Interviewer: The target is an aldehyde-activating protein from Pasteurellaceae: MKGKCLCGLVSISIPENKNVHACHCGNCVRWSGSPLFSLSYQQKLDISGEDFIQCYQSSEWAERAFCKKCGTHLYYHLLGTNNYELSAGLFCSENEFTLEQEIYIDSKPSFYYLGNNVPKLTEKEFLKTLGLI

The starting binder is a nanobody: QVQLVESGGGVVQPGRSLRLSCAASGFTFFTLREGWYRQAPGKQRELVASIFNLDGTINYADSVKGRFTISRDNSKNTMYLQMNSLKPEDTAVYYCAKLVVALFDSSVWYWGQGTQVTVSS

Predicted structure:
Amino acid sequence: MKGKCLCGLVSISIPENKNVHACHCGNCVRWSGSPLFSLSYQQKLDISGEDFIQCYQSSEWAERAFCKKCGTHLYYHLLGTNNYELSAGLFCSENEFTLEQEIYIDSKPSFYYLGNNVPKLTEKEFLKTLGLI
Amino acid sequence: QVQLVESGGGVVQPGRSLRLSCAASGFTFFTLREGWYRQAPGKQRELVASIFNLDGTINYADSVKGRFTISRDNSKNTMYLQMNSLKPEDTAVYYCAKLVVALFDSSVWYWGQGTQVTVSS
Repeated sequence: MKGKCLCGLVSISIPENKNVHACHCGNCVRWSGSPLFSLSYQQKLDISGEDFIQCYQSSEWAERAFCKKCGTHLYYHLLGTNNYELSAGLFCSENEFTLEQEIYIDSKPSFYYLGNNVPKLTEKEFLKTLGLI
Repeated sequence: QVQLVESGGGVVQPGRSLRLSCAASGFTFFTLREGWYRQAPGKQRELVASIFNLDGTINYADSVKGRFTISRDNSKNTMYLQMNSLKPEDTAVYYCAKLVVALFDSSVWYWGQGTQVTVSS
């Protein structure tokens, strides 16, 4: 499936993936103006228009990328790895998605709720599912 | 289950050497930092040596520079601290530690149980 930024200068191609998760952590909400709805991807990205990508190192271990021209948010990248979280909005017009889970629910701003009946994990619960604690 | 196990501590005379080992298991996520810390009685835990894994930068406390060397063997999932020219002021409990990062805003410090190093005549 192929996703693109608003102006079309950047496009990203991945195998079909319908599974979206929502992150309510502070940096995701500040970056997106909403929870970050993302698709997990663990391989080198297939990108067109790479020269139009701007990265911002948002923490000691992560960068967040956006299109230089239109500002469309592209992905979160865990530095030193091939772990990417792609903005689901890049692909929304071409795919039918399912919300799989919400993470960092303990950091979610109080002014909204998602109506989906899916697992809602605190940071601690999420880390447990990963085997980190 | 994530686990760090130190070994190699003991009692030695000044000027001698020890090599500490830290065996790691259960780590499936990226380790951003790993290293050795120490705590003498009545003192705060302090950095001894660390590796920053994004670029391989190694930092040593000034008090151990030139005497201690941190290294690792990734095939054995083991980190080492070679301690040469030991002094009484190196007496402490030595801990290995790893800072593991997870998606988005999470990072987790893991600590071993510690191994005692005593330098005395």

Designer: All structures and binding effects discussed here are computed predictions, not measurements.

Interviewer: Numbering each chain sequentially, binder Val101 in CDR3 rests against target Trp61. Evaluate p.Val101Trp: better binder, worse binder, or equivalent?

Designer: A worse binder, by prediction, so the starting design remains the baseline. The tryptophan leaves Trp61 for target Leu127, Leu130 and Leu132. Those hydrophobic contacts apparently do not make up for the fit of a compact valine beside Trp61.

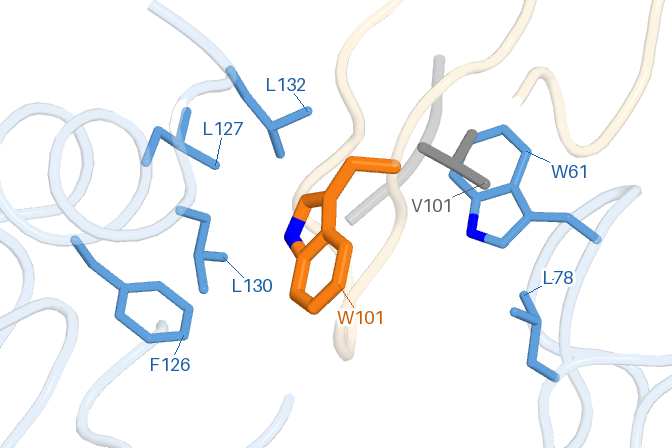
The p.Val101Trp change near target Trp61, Leu127, Leu130 and Leu132, with the old side chain gray, the new one orange and target residues blue. Throughout, dashed lines are the polar contacts of just the one model drawn; the description keeps to bonds found in a majority of the models.

Interviewer: Binder Phe104 in CDR3 nestles among target Cys23, Cys25, Cys28, Leu36, Tyr76, Glu85, Ile103 and Tyr104. Verdict on p.Phe104Lys?

Designer: Strongly detrimental, as modelled. Lysine keeps the backbone hydrogen bonds to target Trp61 and Tyr76 and forms a salt bridge with Glu85, but loses packing against Cys25, Cys28, Leu36 and Tyr76. Binder Leu103 loses contacts too. This largely hydrophobic pocket probably suits a ring much better than a charge, which is costly to bury.

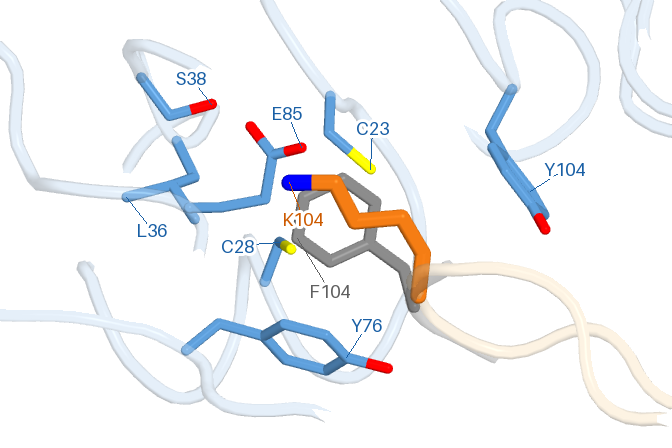
The p.Phe104Lys change among target Cys23, Cys28, Leu36, Tyr76 and Glu85.

Interviewer: Binder Val108, also in CDR3, touches target Ile133. Does p.Val108Asp make the binder less effective?

Designer: Yes, it is predicted to be far less effective. The mutant cannot be placed reliably on the target, so its contacts are unknown. A carboxylate is plausibly a poor partner for a nonpolar isoleucine.

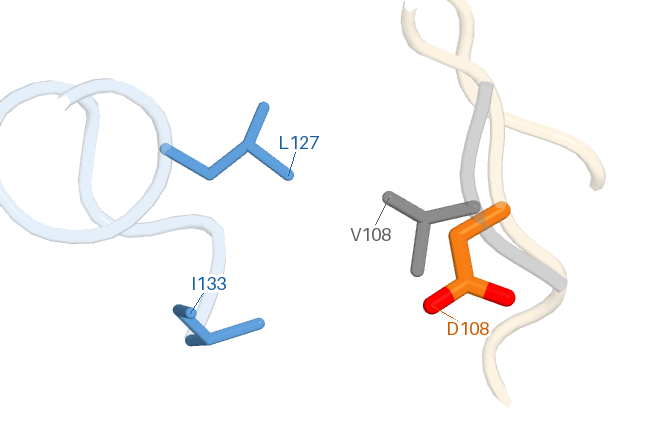
The p.Val108Asp change beside target Leu127 and Ile133.

Interviewer: Binder Asp105 in CDR3 contacts target Cys25 and hydrogen-bonds to Asn27. Does p.Asp105Thr improve complementarity at the interface?

Designer: No, predicted binding worsens. Threonine lies against target Cys25 and Tyr104 and no longer reaches Asn27. The lost bond need not be the cause, since a side chain that branches so near the backbone may simply fit this loop poorly.

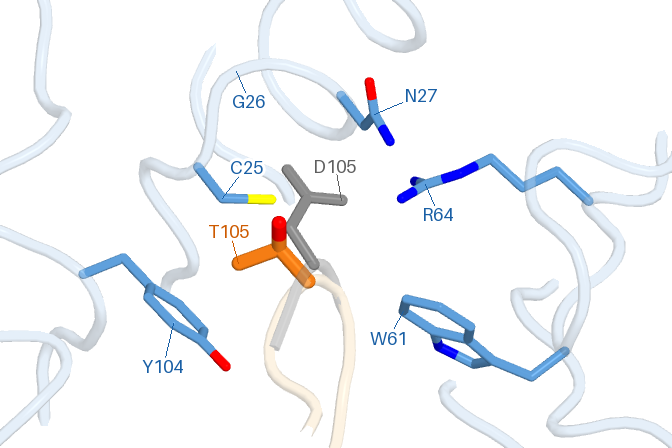
The p.Asp105Thr change with target Cys25, Asn27 and Tyr104.

Interviewer: Binder Tyr110 in CDR3 hydrogen-bonds to the backbone of target Leu132. Does p.Tyr110Pro gain or lose affinity against the baseline?

Designer: It loses predicted affinity. Proline has no hydroxyl to make that bond and finds no lasting contact with the target. Its ring may also constrain the end of the loop unfavorably.

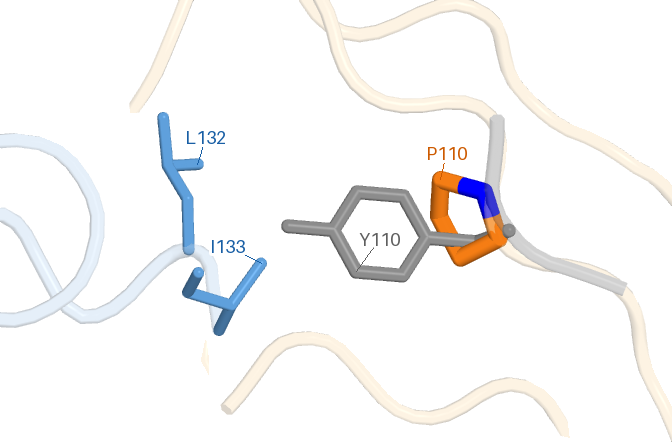
The p.Tyr110Pro change near target Leu132 and Ile133.

Interviewer: Back to binder Asp105, beside target Cys25 and Asn27. Is p.Asp105Gln better, worse, or equivalent?

Designer: About equivalent in the predictions, so aspartate stays. Glutamine touches target Cys25 and Tyr104 and hydrogen-bonds to target Ser107, while binder Phe104 loses touch with Cys25. The Asn27 bond therefore seems replaceable, perhaps because the longer side chain reaches another polar partner.

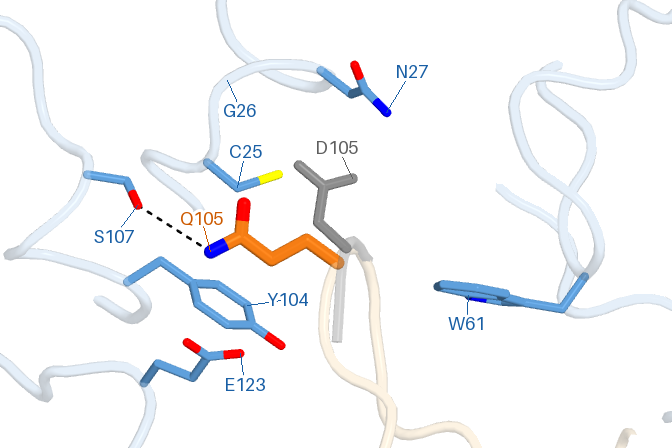
The p.Asp105Gln change with target Cys25, Asn27, Tyr104 and Ser107.

Interviewer: Binder Leu99 in CDR3 has no consistent contact with the target. Verdict on p.Leu99Gln?

Designer: Beneficial, as computed, and this mutant becomes the baseline. Glutamine only grazes target Glu60 and Trp61, so direct contacts hardly explain the gain. A polar amide may be more comfortable than leucine near that acidic residue.

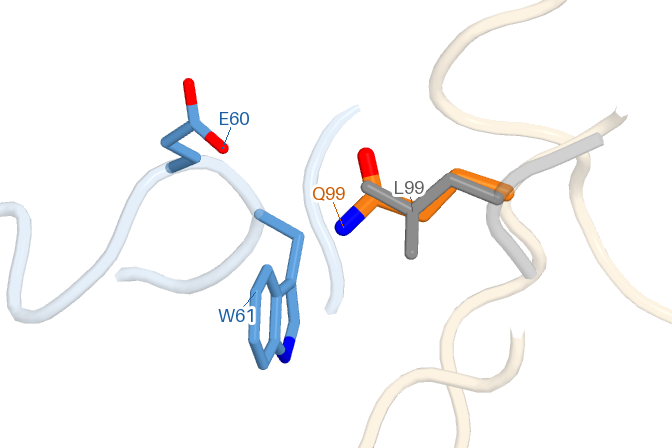
The p.Leu99Gln change near target Glu60 and Trp61.

Interviewer: In this baseline, binder Leu103 in CDR3 leans on target Tyr76, Glu85 and Phe126, and its backbone hydrogen-bonds to target Tyr104. Does p.Leu103Ser make the binder less effective?

Designer: No, it is expected to be about equally effective, and leucine is retained. Serine merely brushes target Tyr76, Glu85 and Tyr104, and binder Phe104 loses contact with target Cys25 and Leu36. The contacts do not explain this tolerance, but leucine's bulk appears dispensable.

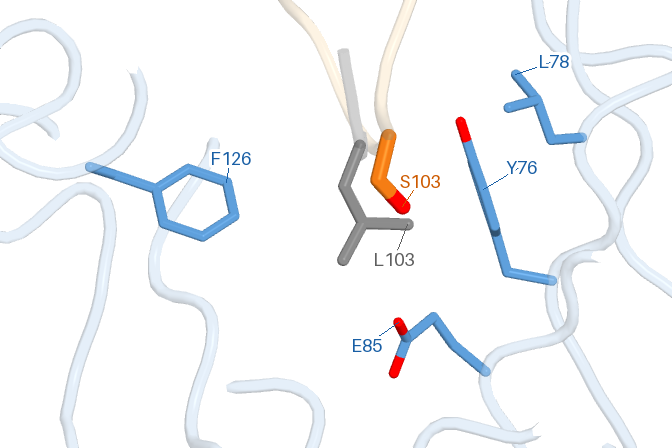
The p.Leu103Ser change among target Tyr76, Glu85 and Phe126.

Interviewer: Binder Leu32 in CDR1 sits against target Trp61. Does p.Leu32Tyr improve complementarity?

Designer: Yes, predicted binding improves, and Tyr32 joins Gln99 in the baseline. Tyrosine keeps the Trp61 contact and hydrogen-bonds to the backbone of target Leu79. Binder Phe52 and Gln99 now also meet Trp61, and binder Asp105 bonds to target Ser59. Meanwhile, binder Phe104 and Asp105 leave target Cys25, and Phe104 loses its backbone bond to Trp61. A ring with a hydroxyl tip probably helps by both packing and bonding, though the wider rearrangement may contribute.

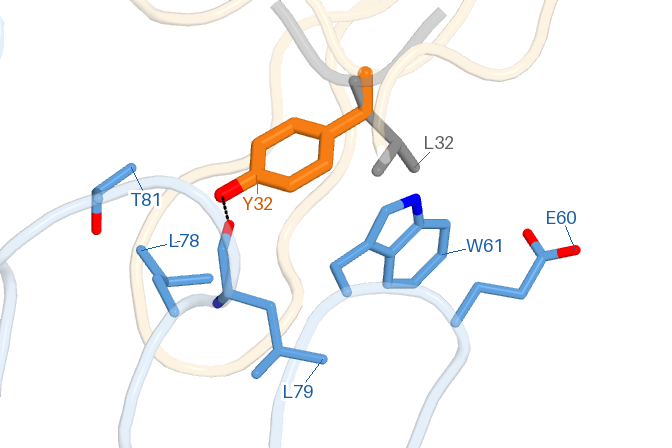
The p.Leu32Tyr change with target Glu60, Trp61 and Leu79.

Interviewer: Binder Asp105 now hydrogen-bonds to target Ser59 and Tyr76 and lies against Trp61 and Tyr76. Does p.Asp105Gln gain or lose affinity on this baseline?

Designer: It loses a great deal of predicted affinity, and no trustworthy arrangement of the complex emerges. The same change was neutral earlier. Aspartate now seems to occupy a polar network that a longer, uncharged side chain cannot reproduce, so a tolerance seen in one background may not carry into another.

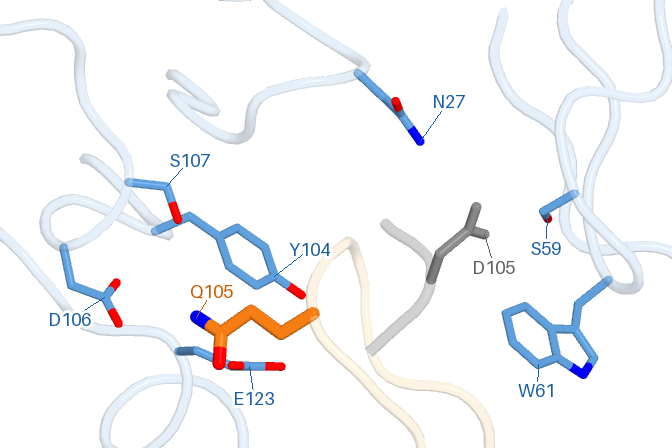
The p.Asp105Gln mutant overlaid on the earlier design's pose, near target Asn27, Ser59 and Trp61.

Interviewer: Binder Phe52 in CDR2 contacts target Glu60 and Trp61. Evaluate p.Phe52Arg: better, worse, or equivalent?

Designer: A worse binder, as modelled. Despite the nearby glutamate, arginine finds no stable partner on the target. Binder Tyr32 shifts its hydrogen bond from the backbone of target Leu79 to that of Glu60. Binder Gln99 loses its packing with Trp61, and binder Asp105 its bond to target Ser59. The phenyl ring may help keep these neighbors in position.

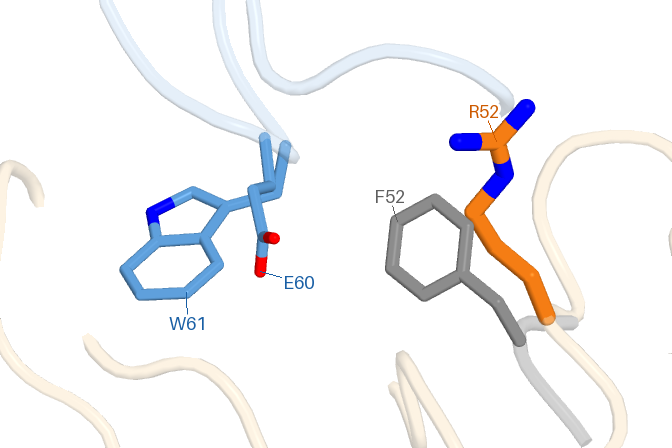
The p.Phe52Arg change beside target Glu60 and Trp61.

Interviewer: Binder Leu54 in CDR2 touches target Leu79. Verdict on p.Leu54Trp?

Designer: Highly detrimental in the predictions. Tryptophan still touches Leu79, but binder Tyr32 trades its bond there for one to the backbone of target Glu60, and binder Phe52 separates from Glu60 and Trp61. Binder Asp105 regains a bond to target Asn27. The bulky indole probably disturbs the surrounding fit while gaining no new partner itself.

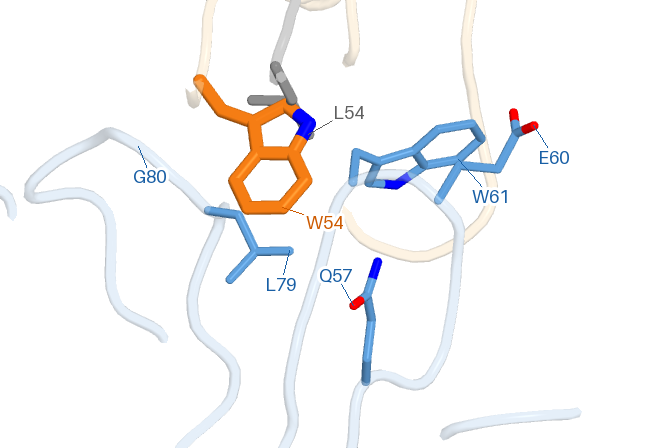
The p.Leu54Trp change with target Glu60, Trp61 and Leu79.

Interviewer: Return to binder Phe52, against target Glu60 and Trp61. Does p.Phe52Asn make the binder less effective?

Designer: Yes, less effective by prediction. Asparagine makes no persistent target contact. Binder Tyr32 again loses its bond to target Leu79, and binder Gln99 and Asp105 slip off Trp61, although other contacts appear, such as binder Phe29 with target Leu130. Both a long and a short polar replacement fare worse, which suggests that the hydrophobic ring matters.

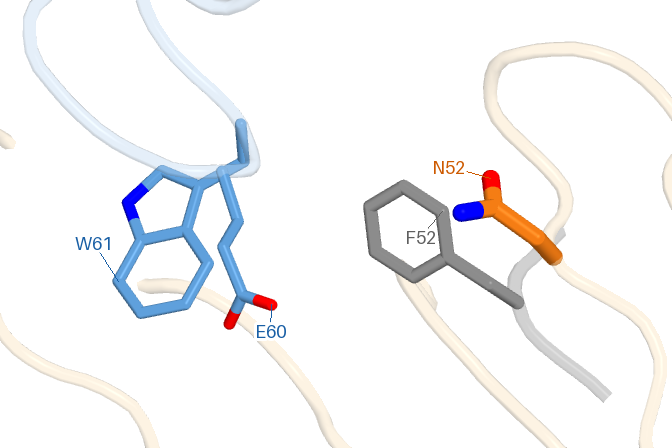
The p.Phe52Asn change beside target Glu60 and Trp61.

Interviewer: The binder's own Ser107, in CDR3, has no regular partner on the target. Does p.Ser107Val improve complementarity?

Designer: Yes, computed binding improves, and Val107 enters the baseline. Valine settles against target Trp61, and binder Gln99 gains a hydrogen bond to that residue, while binder Phe52 loses contact with it. The likely benefit is extra nonpolar surface against the indole, possibly helped by the new bond.

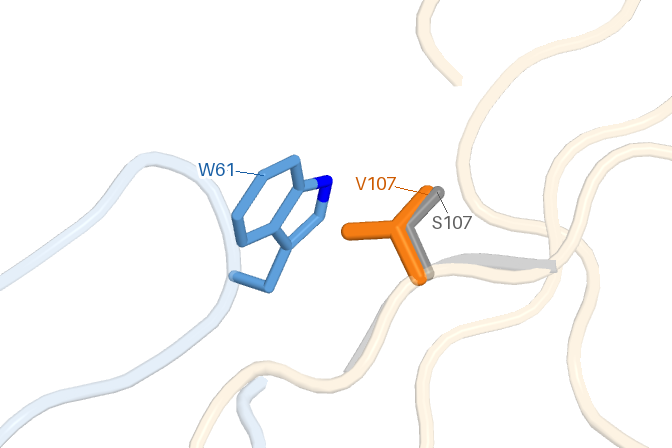
The p.Ser107Val change next to target Trp61.

Interviewer: With binder Val107 now against target Trp61, does p.Val107Pro gain or lose affinity?

Designer: Neither; predicted affinity is roughly conserved, and valine stays. Proline touches Trp61 as well. A small nonpolar side chain seems sufficient, and the loop apparently accepts proline's restricted backbone here.

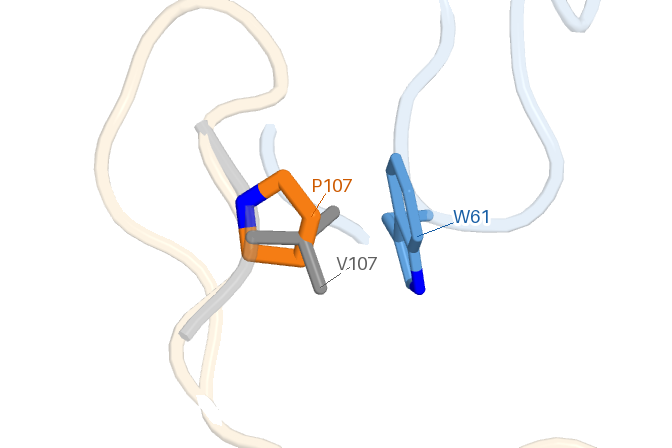
The p.Val107Pro change next to target Trp61.

Interviewer: Binder Phe29 in CDR1 rests on target Leu132. Is p.Phe29Tyr better, worse, or equivalent?

Designer: About equivalent, as modelled, so phenylalanine stays. Tyrosine keeps the Leu132 contact and adds a hydrogen bond to the backbone of target Leu130. That bond may only repay the cost of taking the hydroxyl out of water.

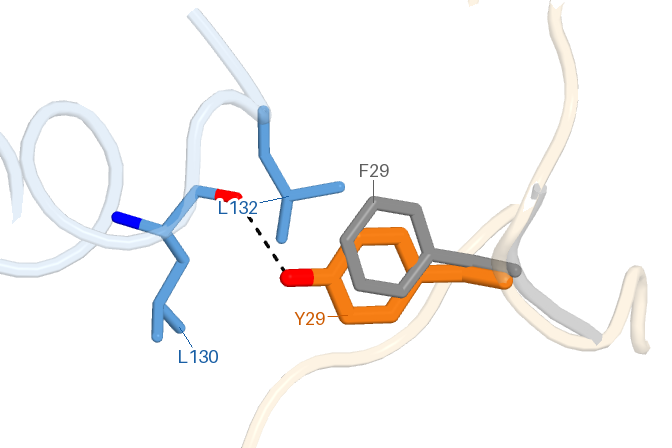
The p.Phe29Tyr change near target Leu130 and Leu132.

Interviewer: Which design comes out best overall?

Designer: The one carrying p.Leu32Tyr + p.Leu99Gln + p.Ser107Val. It is predicted to bind far better than the starting nanobody, with a confidently modelled interface. Its sequence is: QVQLVESGGGVVQPGRSLRLSCAASGFTFFTYREGWYRQAPGKQRELVASIFNLDGTINYADSVKGRFTISRDNSKNTMYLQMNSLKPEDTAVYYCAKQVVALFDSVVWYWGQGTQVTVSS

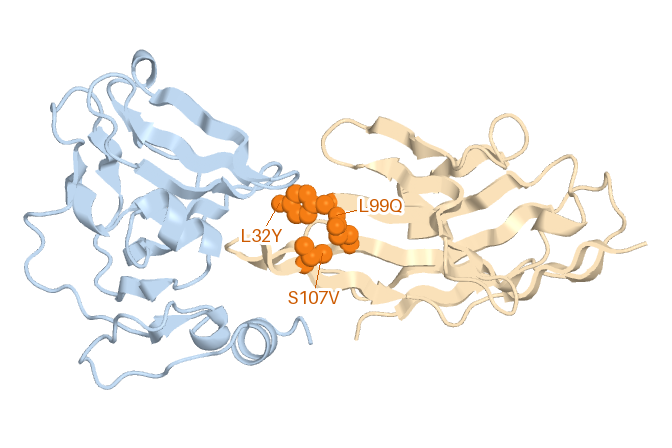
The whole final complex, with the target pale blue, the binder pale orange and the side chains that differ from the start as orange spheres.

Interviewer: What does this target want from a binder?

Designer: The predictions favor an aromatic anchor at binder position 104, in the pocket lined by target Cys23, Cys28, Leu36, Tyr76 and Ile103. They also favor surrounding target Trp61 with the binder's Tyr32, a hydrogen-bonding Gln99 and compact nonpolar residues at 101 and 107. In CDR2, they prefer a phenyl ring at 52 and a moderately sized leucine at 54, while binder Val108 suits the hydrophobic patch of target Leu127, Leu132 and Ile133.

Polar contacts complete the modelled interface. Binder Asp105 bonds to target Ser59 and Tyr76, and binder Tyr32 and Tyr110 reach the target backbone at Leu79 and Leu132. Binder Arg33 pairs with target Glu60, and binder Ser106 with target Glu123, though no mutant tests either.

Binder positions 29 and 103 show some latitude. The predictions argue against lysine at 104, aspartate at 108, tryptophan at 54 or 101, polar replacements at 52, proline at 110, and threonine at 105. Glutamine at 105 is also best avoided once Tyr32 is in place.